# A minibinder at the tryptophan loop of a histidine phosphatase

A tryptophan sits in a loop of the target, a histidine phosphatase family protein from the Terrabacteria group, beside a site rich in histidine, arginine and lysine. A 90-residue minibinder was modelled against this surface. Every structure and effect described here was predicted, and none was measured.

Target sequence: MKTIVLMRHAKSDWGAQYESDFQRPLNTRGLRDAPVMAAFLARHKLLPAMVVTSPAQRARVTADYVVREDMFSGELIEDDRIYLASATMLLDVVHDLPEAIDSVMLVGHNPGMEDLISTLSGGVVRMPTAAIASLRLHTDAWADVQPGSAHLQWLVKPKILR

Starting binder: MKTPFEQLAADLDKYVEAKYADMEIEGMPLENGEAWLDVDADLDNPELVLIAAELVEDFVAEYGFEAKLRSVTYQDGTLYQSFTIRKKKR

This is the structural model for those sequences.
Amino acid sequence: MKTIVLMRHAKSDWGAQYESDFQRPLNTRGLRDAPVMAAFLARHKLLPAMVVTSPAQRARVTADYVVREDMFSGELIEDDRIYLASATMLLDVVHDLPEAIDSVMLVGHNPGMEDLISTLSGGVVRMPTAAIASLRLHTDAWADVQPGSAHLQWLVKPKILR
Amino acid sequence: MKTPFEQLAADLDKYVEAKYADMEIEGMPLENGEAWLDVDADLDNPELVLIAAELVEDFVAEYGFEAKLRSVTYQDGTLYQSFTIRKKKR
Repeated sequence: MKTIVLMRHAKSDWGAQYESDFQRPLNTRGLRDAPVMAAFLARHKLLPAMVVTSPAQRARVTADYVVREDMFSGELIEDDRIYLASATMLLDVVHDLPEAIDSVMLVGHNPGMEDLISTLSGGVVRMPTAAIASLRLHTDAWADVQPGSAHLQWLVKPKILR
Repeated sequence: MKTPFEQLAADLDKYVEAKYADMEIEGMPLENGEAWLDVDADLDNPELVLIAAELVEDFVAEYGFEAKLRSVTYQDGTLYQSFTIRKKKR
């Protein structure tokens, strides 16, 4: 059984000083929300076995809060393909996931995150910043995932947890 | 230095933060020179849903952009909107 967990990066700071879109940081709300979401995963034993994140600072810092939880014991890696990814590109990332790992979180951006949920499950949902969705895959292998291969198990948003 | 889109996003984020609790402006550039923009807001008056997209369109127009509404959902006092943003043609 495979589970893909999709997390949108937490709220960024448009007003901060940064040199490129890659370097736009989280704002105060994002720095509050990301650890709340990570704690929720930890408290309910929903932490993934592995995290793959966009290298954009807002995504990487969001992912860092998840992997800093005491109960997290897996790896965090960056994958450049997640930055600004379409659903098609995100699916390519899913196809390359290590088959020995059964639960992987992707941390990335809209609209690709919402579009991937719809592509895989048919579910139409809104993912505000820091939201997390979990999809259970009907396939036994990451390499076999295709449109319609999953169902949406749950979605949580910062607003509902604070 | 901020791009024109980044300045628009910063100004809109500041404007809505001052007016709406739990307001969120988030987005990113797209490959085709357009941008994606999510504008989510708590609305005290649900009748404002009727004009909410126009308010965003008017705001971005002052910066020389056009907004095209891609999706809208209103639930439990929160309006969720997504737009593609492009530079106005002459």

Each step made one or two swaps in the parent sequence, meaning the best design up to that point, and was compared with it.

## The first strand and the binder's loops

The first step changed the binder's glutamate 26 to alanine. The glutamate lay against the target's Arg8, His9 and Thr129, hydrogen-bonded to Ser12 and formed a salt bridge with Arg24. Predicted affinity fell sharply, and the swap was discarded. No reliable binding mode emerged, probably because a methyl group could replace none of those polar interactions.

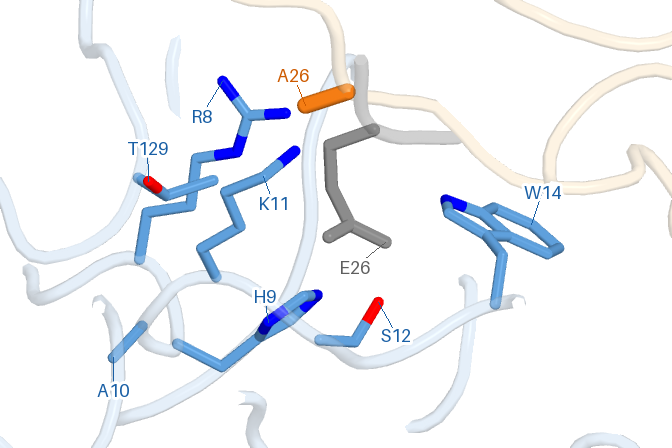
Glutamate 26 to alanine near the target's Arg8, His9 and Ser12, with the old side chain gray, the new one orange and target residues blue. Each close-up shows one of several predicted models, with close polar atoms joined by dashes; the description keeps to bonds found in a majority of the models.

The next step combined aspartate 22 to valine with glutamate 26 to threonine. Aspartate 22 had paired with the target's Arg162, and glutamate 26 held the network just described. The pair was predicted to be deleterious and was dropped. The binder's placement was again uncertain; two salt-bridging groups had gone together, so neither could be blamed alone.

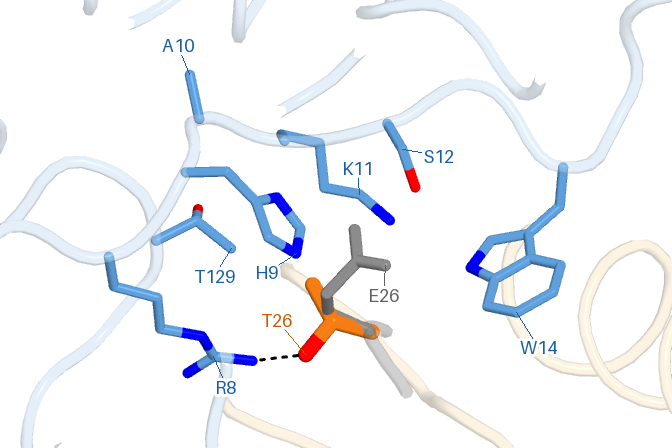
Glutamate 26 to threonine beside the target's Arg8, His9, Ser12 and Thr129.

Asparagine 45 to aspartate altered a loop residue with no lasting hold on the target. It came out ahead in the prediction and entered the parent sequence. The aspartate made no regular contact either. Extra negative charge may have suited the basic site, but the contacts offered no explanation.

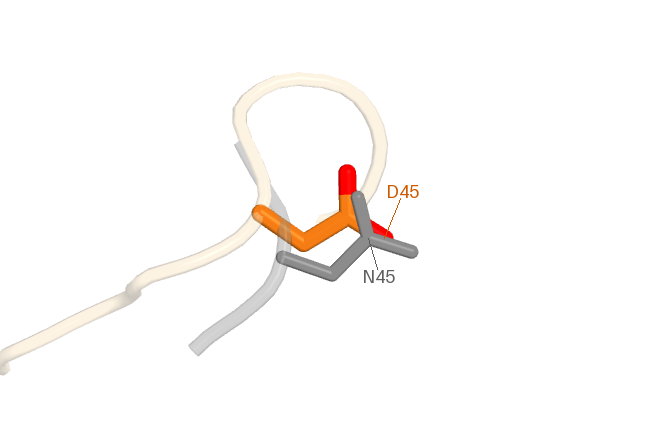
Asparagine 45 to aspartate, with no target residue near enough to draw.

## The first strand along the basic site

Isoleucine 25 to tyrosine replaced a residue that rested on the target's Trp14 and made backbone hydrogen bonds to Lys11 and Trp14. The swap was predicted to destabilize the complex greatly and was rejected. Tyrosine still touched Trp14 but kept only the bond to Lys11, suggesting that its bulk shifted the strand.

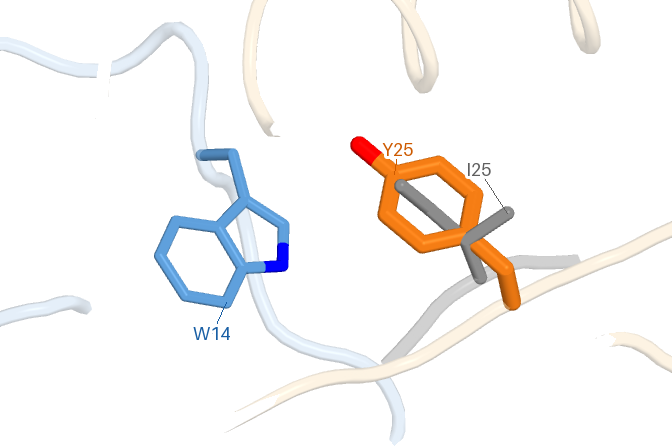
Isoleucine 25 to tyrosine next to the target's Trp14.

Glutamate 26 to aspartate shortened a side chain that, in this parent, paired with the target's Lys11 as well as Arg24. The design came out far behind in the prediction and was set aside. Aspartate bonded to Ser12 and Trp14 and touched Thr129, but lost both salt bridges and the contacts with Arg8 and His9. Charge apparently needed sufficient reach here.

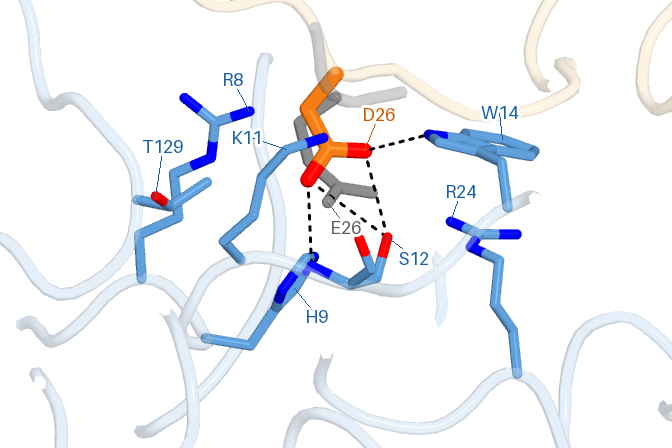
Glutamate 26 to aspartate among the target's Arg8, His9, Ser12, Trp14 and Arg24.

Methionine 28 to aspartate put a charge where the binder had leaned on the target's Leu84 and His109. The change was predicted to be neutral, and the parent stood. Aspartate kept both contacts and added salt bridges to Arg24 and Arg58. The cost of shedding water, and repulsion from the target's Asp21, may have offset these gains.

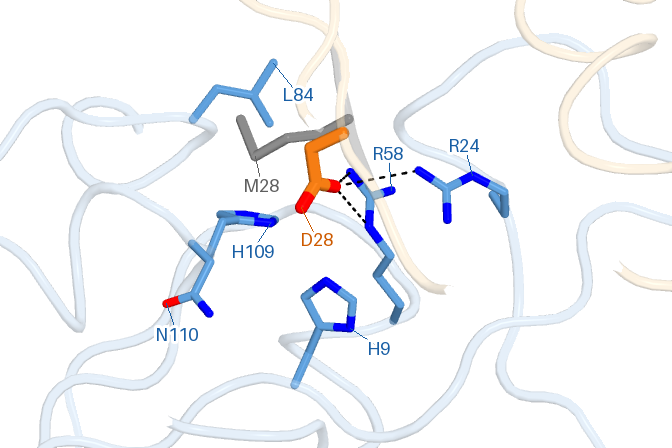
Methionine 28 to aspartate near the target's Arg24, Arg58, Leu84 and His109.

The binder's glutamate 24, which paired with the target's Arg29, bonded to Thr129 and touched Lys11, was then changed to serine. Predicted affinity fell, so glutamate stayed. Serine retained only the Lys11 contact, presumably lacking the length and charge to engage the others.

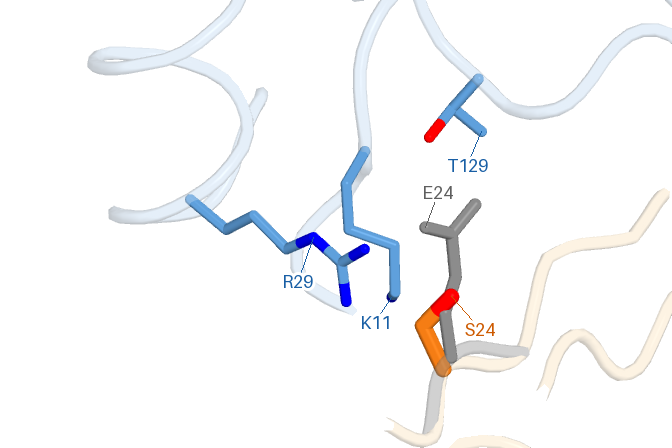
Glutamate 24 to serine beside the target's Lys11, Arg29 and Thr129.

## The binder's sheet, from the histidines to Arg126

Aspartate 40 to glutamate lengthened a second-strand residue that formed a salt bridge with the target's Arg126. This was predicted to be deleterious and was not kept. The glutamate only grazed Pro128, its extra carbon having perhaps carried the charge out of position.

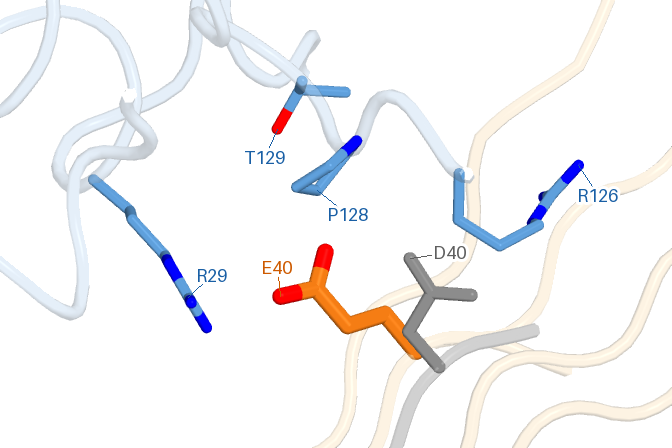
Aspartate 40 to glutamate near the target's Arg126 and Pro128.

Methionine 28 to glutamate was tried with leucine 55 to isoleucine. The methionine touched the target's Leu84 and His109, while the leucine, in the second helix, had no persistent contact. Predicted affinity held about level, leaving the parent unchanged. Glutamate preserved methionine's contacts, hydrogen-bonded to His9 and His109, and paired with Arg24 and Arg58. Like aspartate, it sat near the target's Asp21, a possible counterweight.

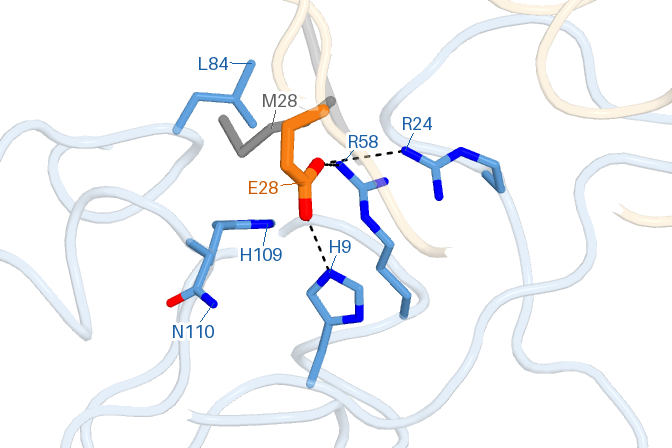
Methionine 28 to glutamate among the target's His9, Arg24, Arg58 and His109.

Another step joined glutamate 24 to tryptophan with proline 29 to valine. The glutamate engaged the target's Lys11, Arg29 and Thr129, and the proline lay against Asp21. The combination came out behind in the prediction and was abandoned. Tryptophan rested on Lys11 and Arg29 without the salt bridge or Thr129 bonds, and valine merely brushed Leu84. Lost polar contacts would fit the serine result, although valine may have contributed.

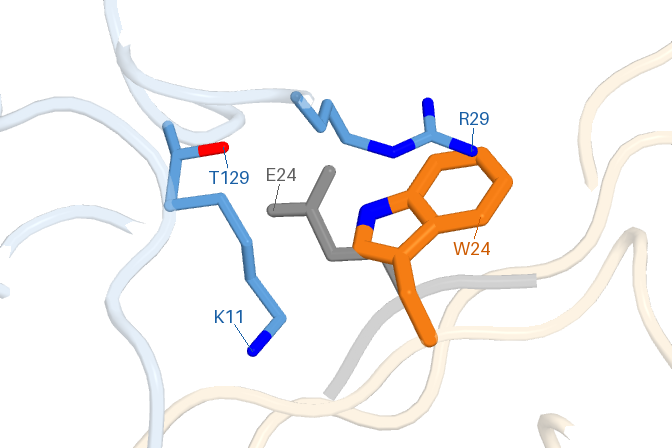
Glutamate 24 to tryptophan beside the target's Lys11, Arg29 and Thr129.

Aspartate 40 to lysine reversed the charge paired with the target's Arg126. Predicted affinity fell steeply, and the swap went no further. The model found no dependable arrangement of the complex, plausibly because lysine and arginine repelled each other.

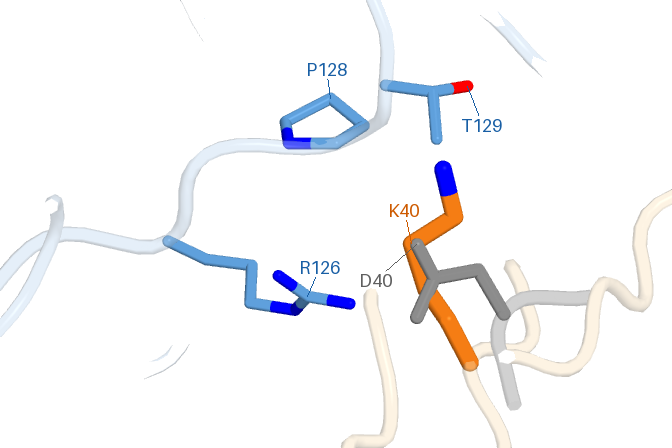
Aspartate 40 to lysine near the target's Arg126, Pro128 and Thr129.

Methionine 28 to glutamate returned, now with arginine 70 to glutamine. The methionine still lay against the target's Leu84 and His109; the third-strand arginine had no regular partner. The pair was predicted to stabilize the complex and was carried forward. Glutamate again engaged both histidines, Arg24 and Arg58, while glutamine stayed clear of the target. Removing a positive charge may have helped, but neither swap was tested alone.

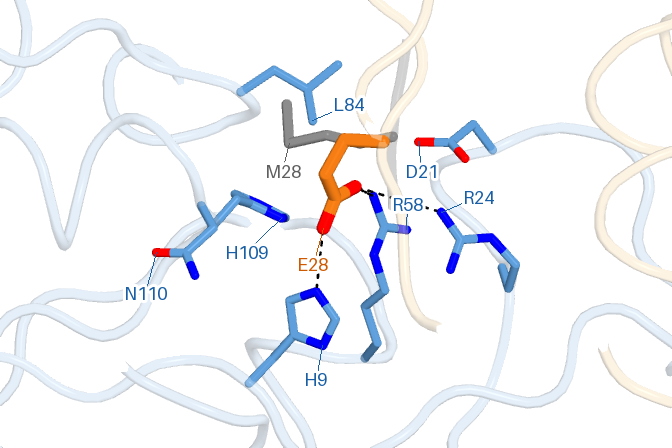
Methionine 28 to glutamate with the target's His9, Asp21, Arg24, Arg58 and His109.

Aspartate 40 to glutamate was next combined with valine 72 to glutamate. In this parent the aspartate had lost its Arg126 salt bridge and only skimmed the target's Pro128, and the valine had no consistent contact. Predicted affinity rose, and both swaps were kept. Contacts at the two positions hardly changed. With no salt bridge left to lose, lengthening residue 40 may have cost little, and the added negative charge may have helped.

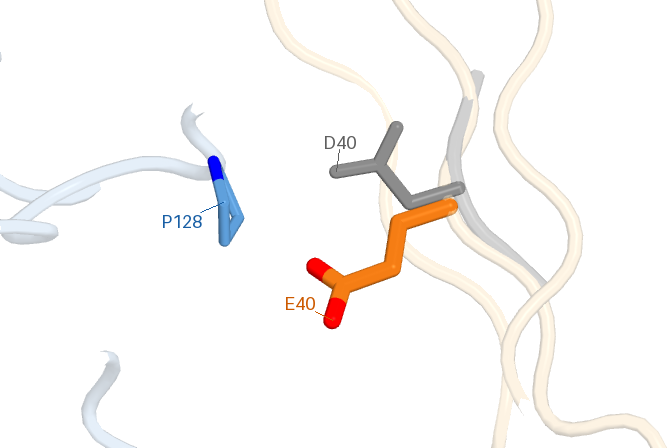
Aspartate 40 to glutamate beside the target's Pro128.

Alanine 41 to valine enlarged a second-strand residue that did not reliably meet the target. It was predicted to be beneficial and joined the parent sequence. Valine gained no contact, and the binder's Glu24 lost its Lys11 contact and a bond to Thr129. Valine's preference for strands may have steadied the fold, but the interface did not explain the gain.

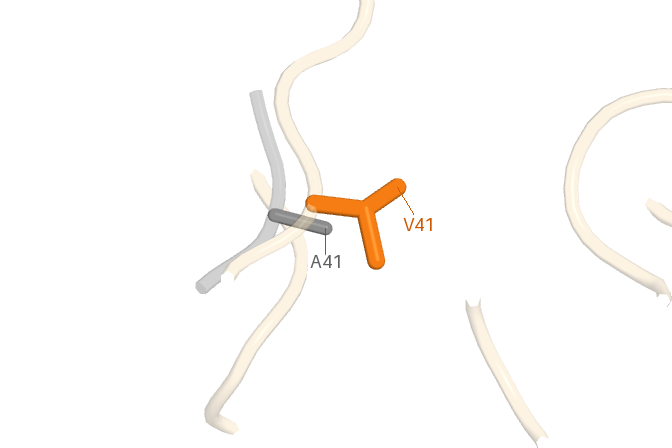
Alanine 41 to valine, with no target residue close enough to show.

## The first helix and Trp14

Lysine 2 to tryptophan was paired with alanine 10 to tryptophan. The lysine hydrogen-bonded to the backbone of the target's Trp14 and Ala16, and the alanine touched Trp14. The design came out behind in the prediction and was not adopted. Tryptophan 10 contacted Trp14 and Gly15, but tryptophan 2 only grazed the loop. Added aromatic surface seemingly failed to make up for the lost hydrogen bonds.

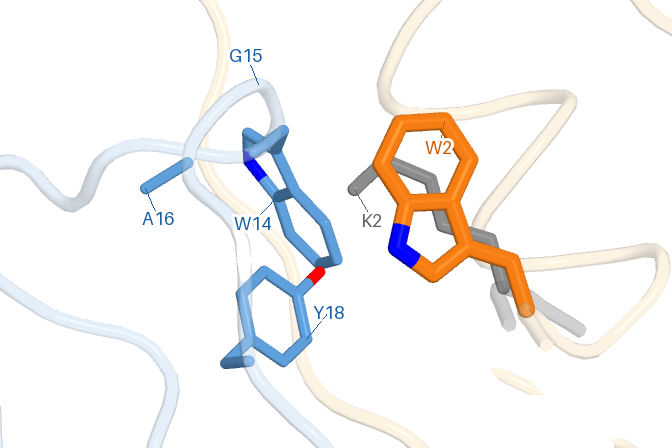
Lysine 2 to tryptophan near the target's Trp14, Gly15, Ala16 and Tyr18.

Alanine 9 to glycine accompanied glutamate 26 to aspartate. The alanine lay against the target's Trp14, while the glutamate reached Arg8, His9, Ser12, Trp14, Arg24 and Thr129. The pair was predicted to be strongly deleterious and was discarded. Aspartate kept the Arg24 salt bridge this time but again missed Arg8 and His9. Glycine scarcely met Trp14 and may also have loosened the helix.

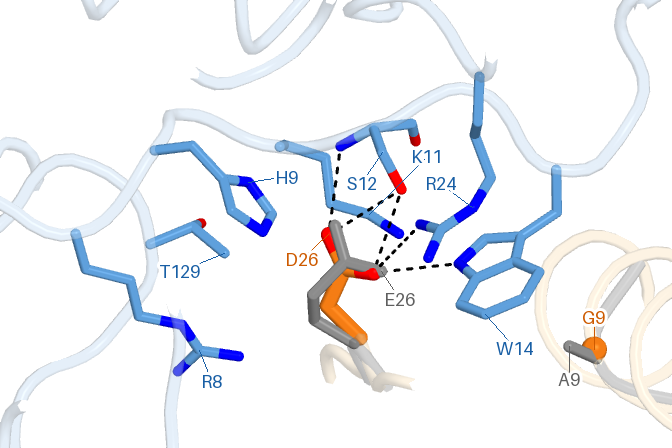
Glutamate 26 to aspartate, made with alanine 9 to glycine, near the target's Arg8, His9, Trp14 and Arg24.

Aspartate 13 to serine removed a helix side chain that paired with the target's Lys11 and rested on Trp14. Predicted affinity fell markedly, and the parent was retained. Serine had only a faint contact with Trp14, and the binder's Glu26 slipped from Arg8, suggesting that the salt bridge also helped position its surroundings.

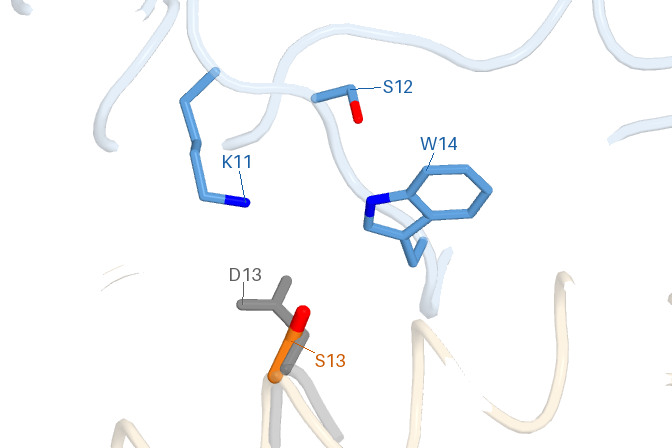
Aspartate 13 to serine beside the target's Lys11, Ser12 and Trp14.

## The interface as a whole

The best design carried six swaps: methionine 28 to glutamate, aspartate 40 to glutamate, alanine 41 to valine, asparagine 45 to aspartate, arginine 70 to glutamine and valine 72 to glutamate. It came out far ahead of the start in the prediction, with a confidently modelled interface.

Final binder: MKTPFEQLAADLDKYVEAKYADMEIEGEPLENGEAWLDVEVDLDDPELVLIAAELVEDFVAEYGFEAKLQSETYQDGTLYQSFTIRKKKR

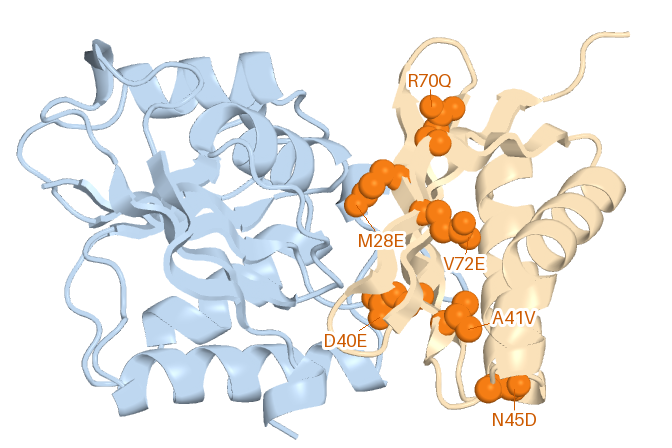
The final complex, with the target pale blue, the binder pale orange and side chains differing from the start as orange spheres.

The predictions favored acidic side chains of suitable length against this basic site. Binder position 26 needed glutamate, which reached the target's Arg8 and His9; position 13 favored aspartate against Lys11, and position 24 glutamate against Arg29. Position 28 accepted methionine or an acid, with glutamate engaging both histidines. Around the target's Trp14, the best design kept lysine 2, alanines 9 and 10, and isoleucine 25. Away from direct contact, the favored designs were more negative and had valine at 41. The predictions argued against shortening residue 26, removing the acids at 13 or 24, placing tyrosine at 25, or bringing a positive charge to position 40 near the target's Arg126.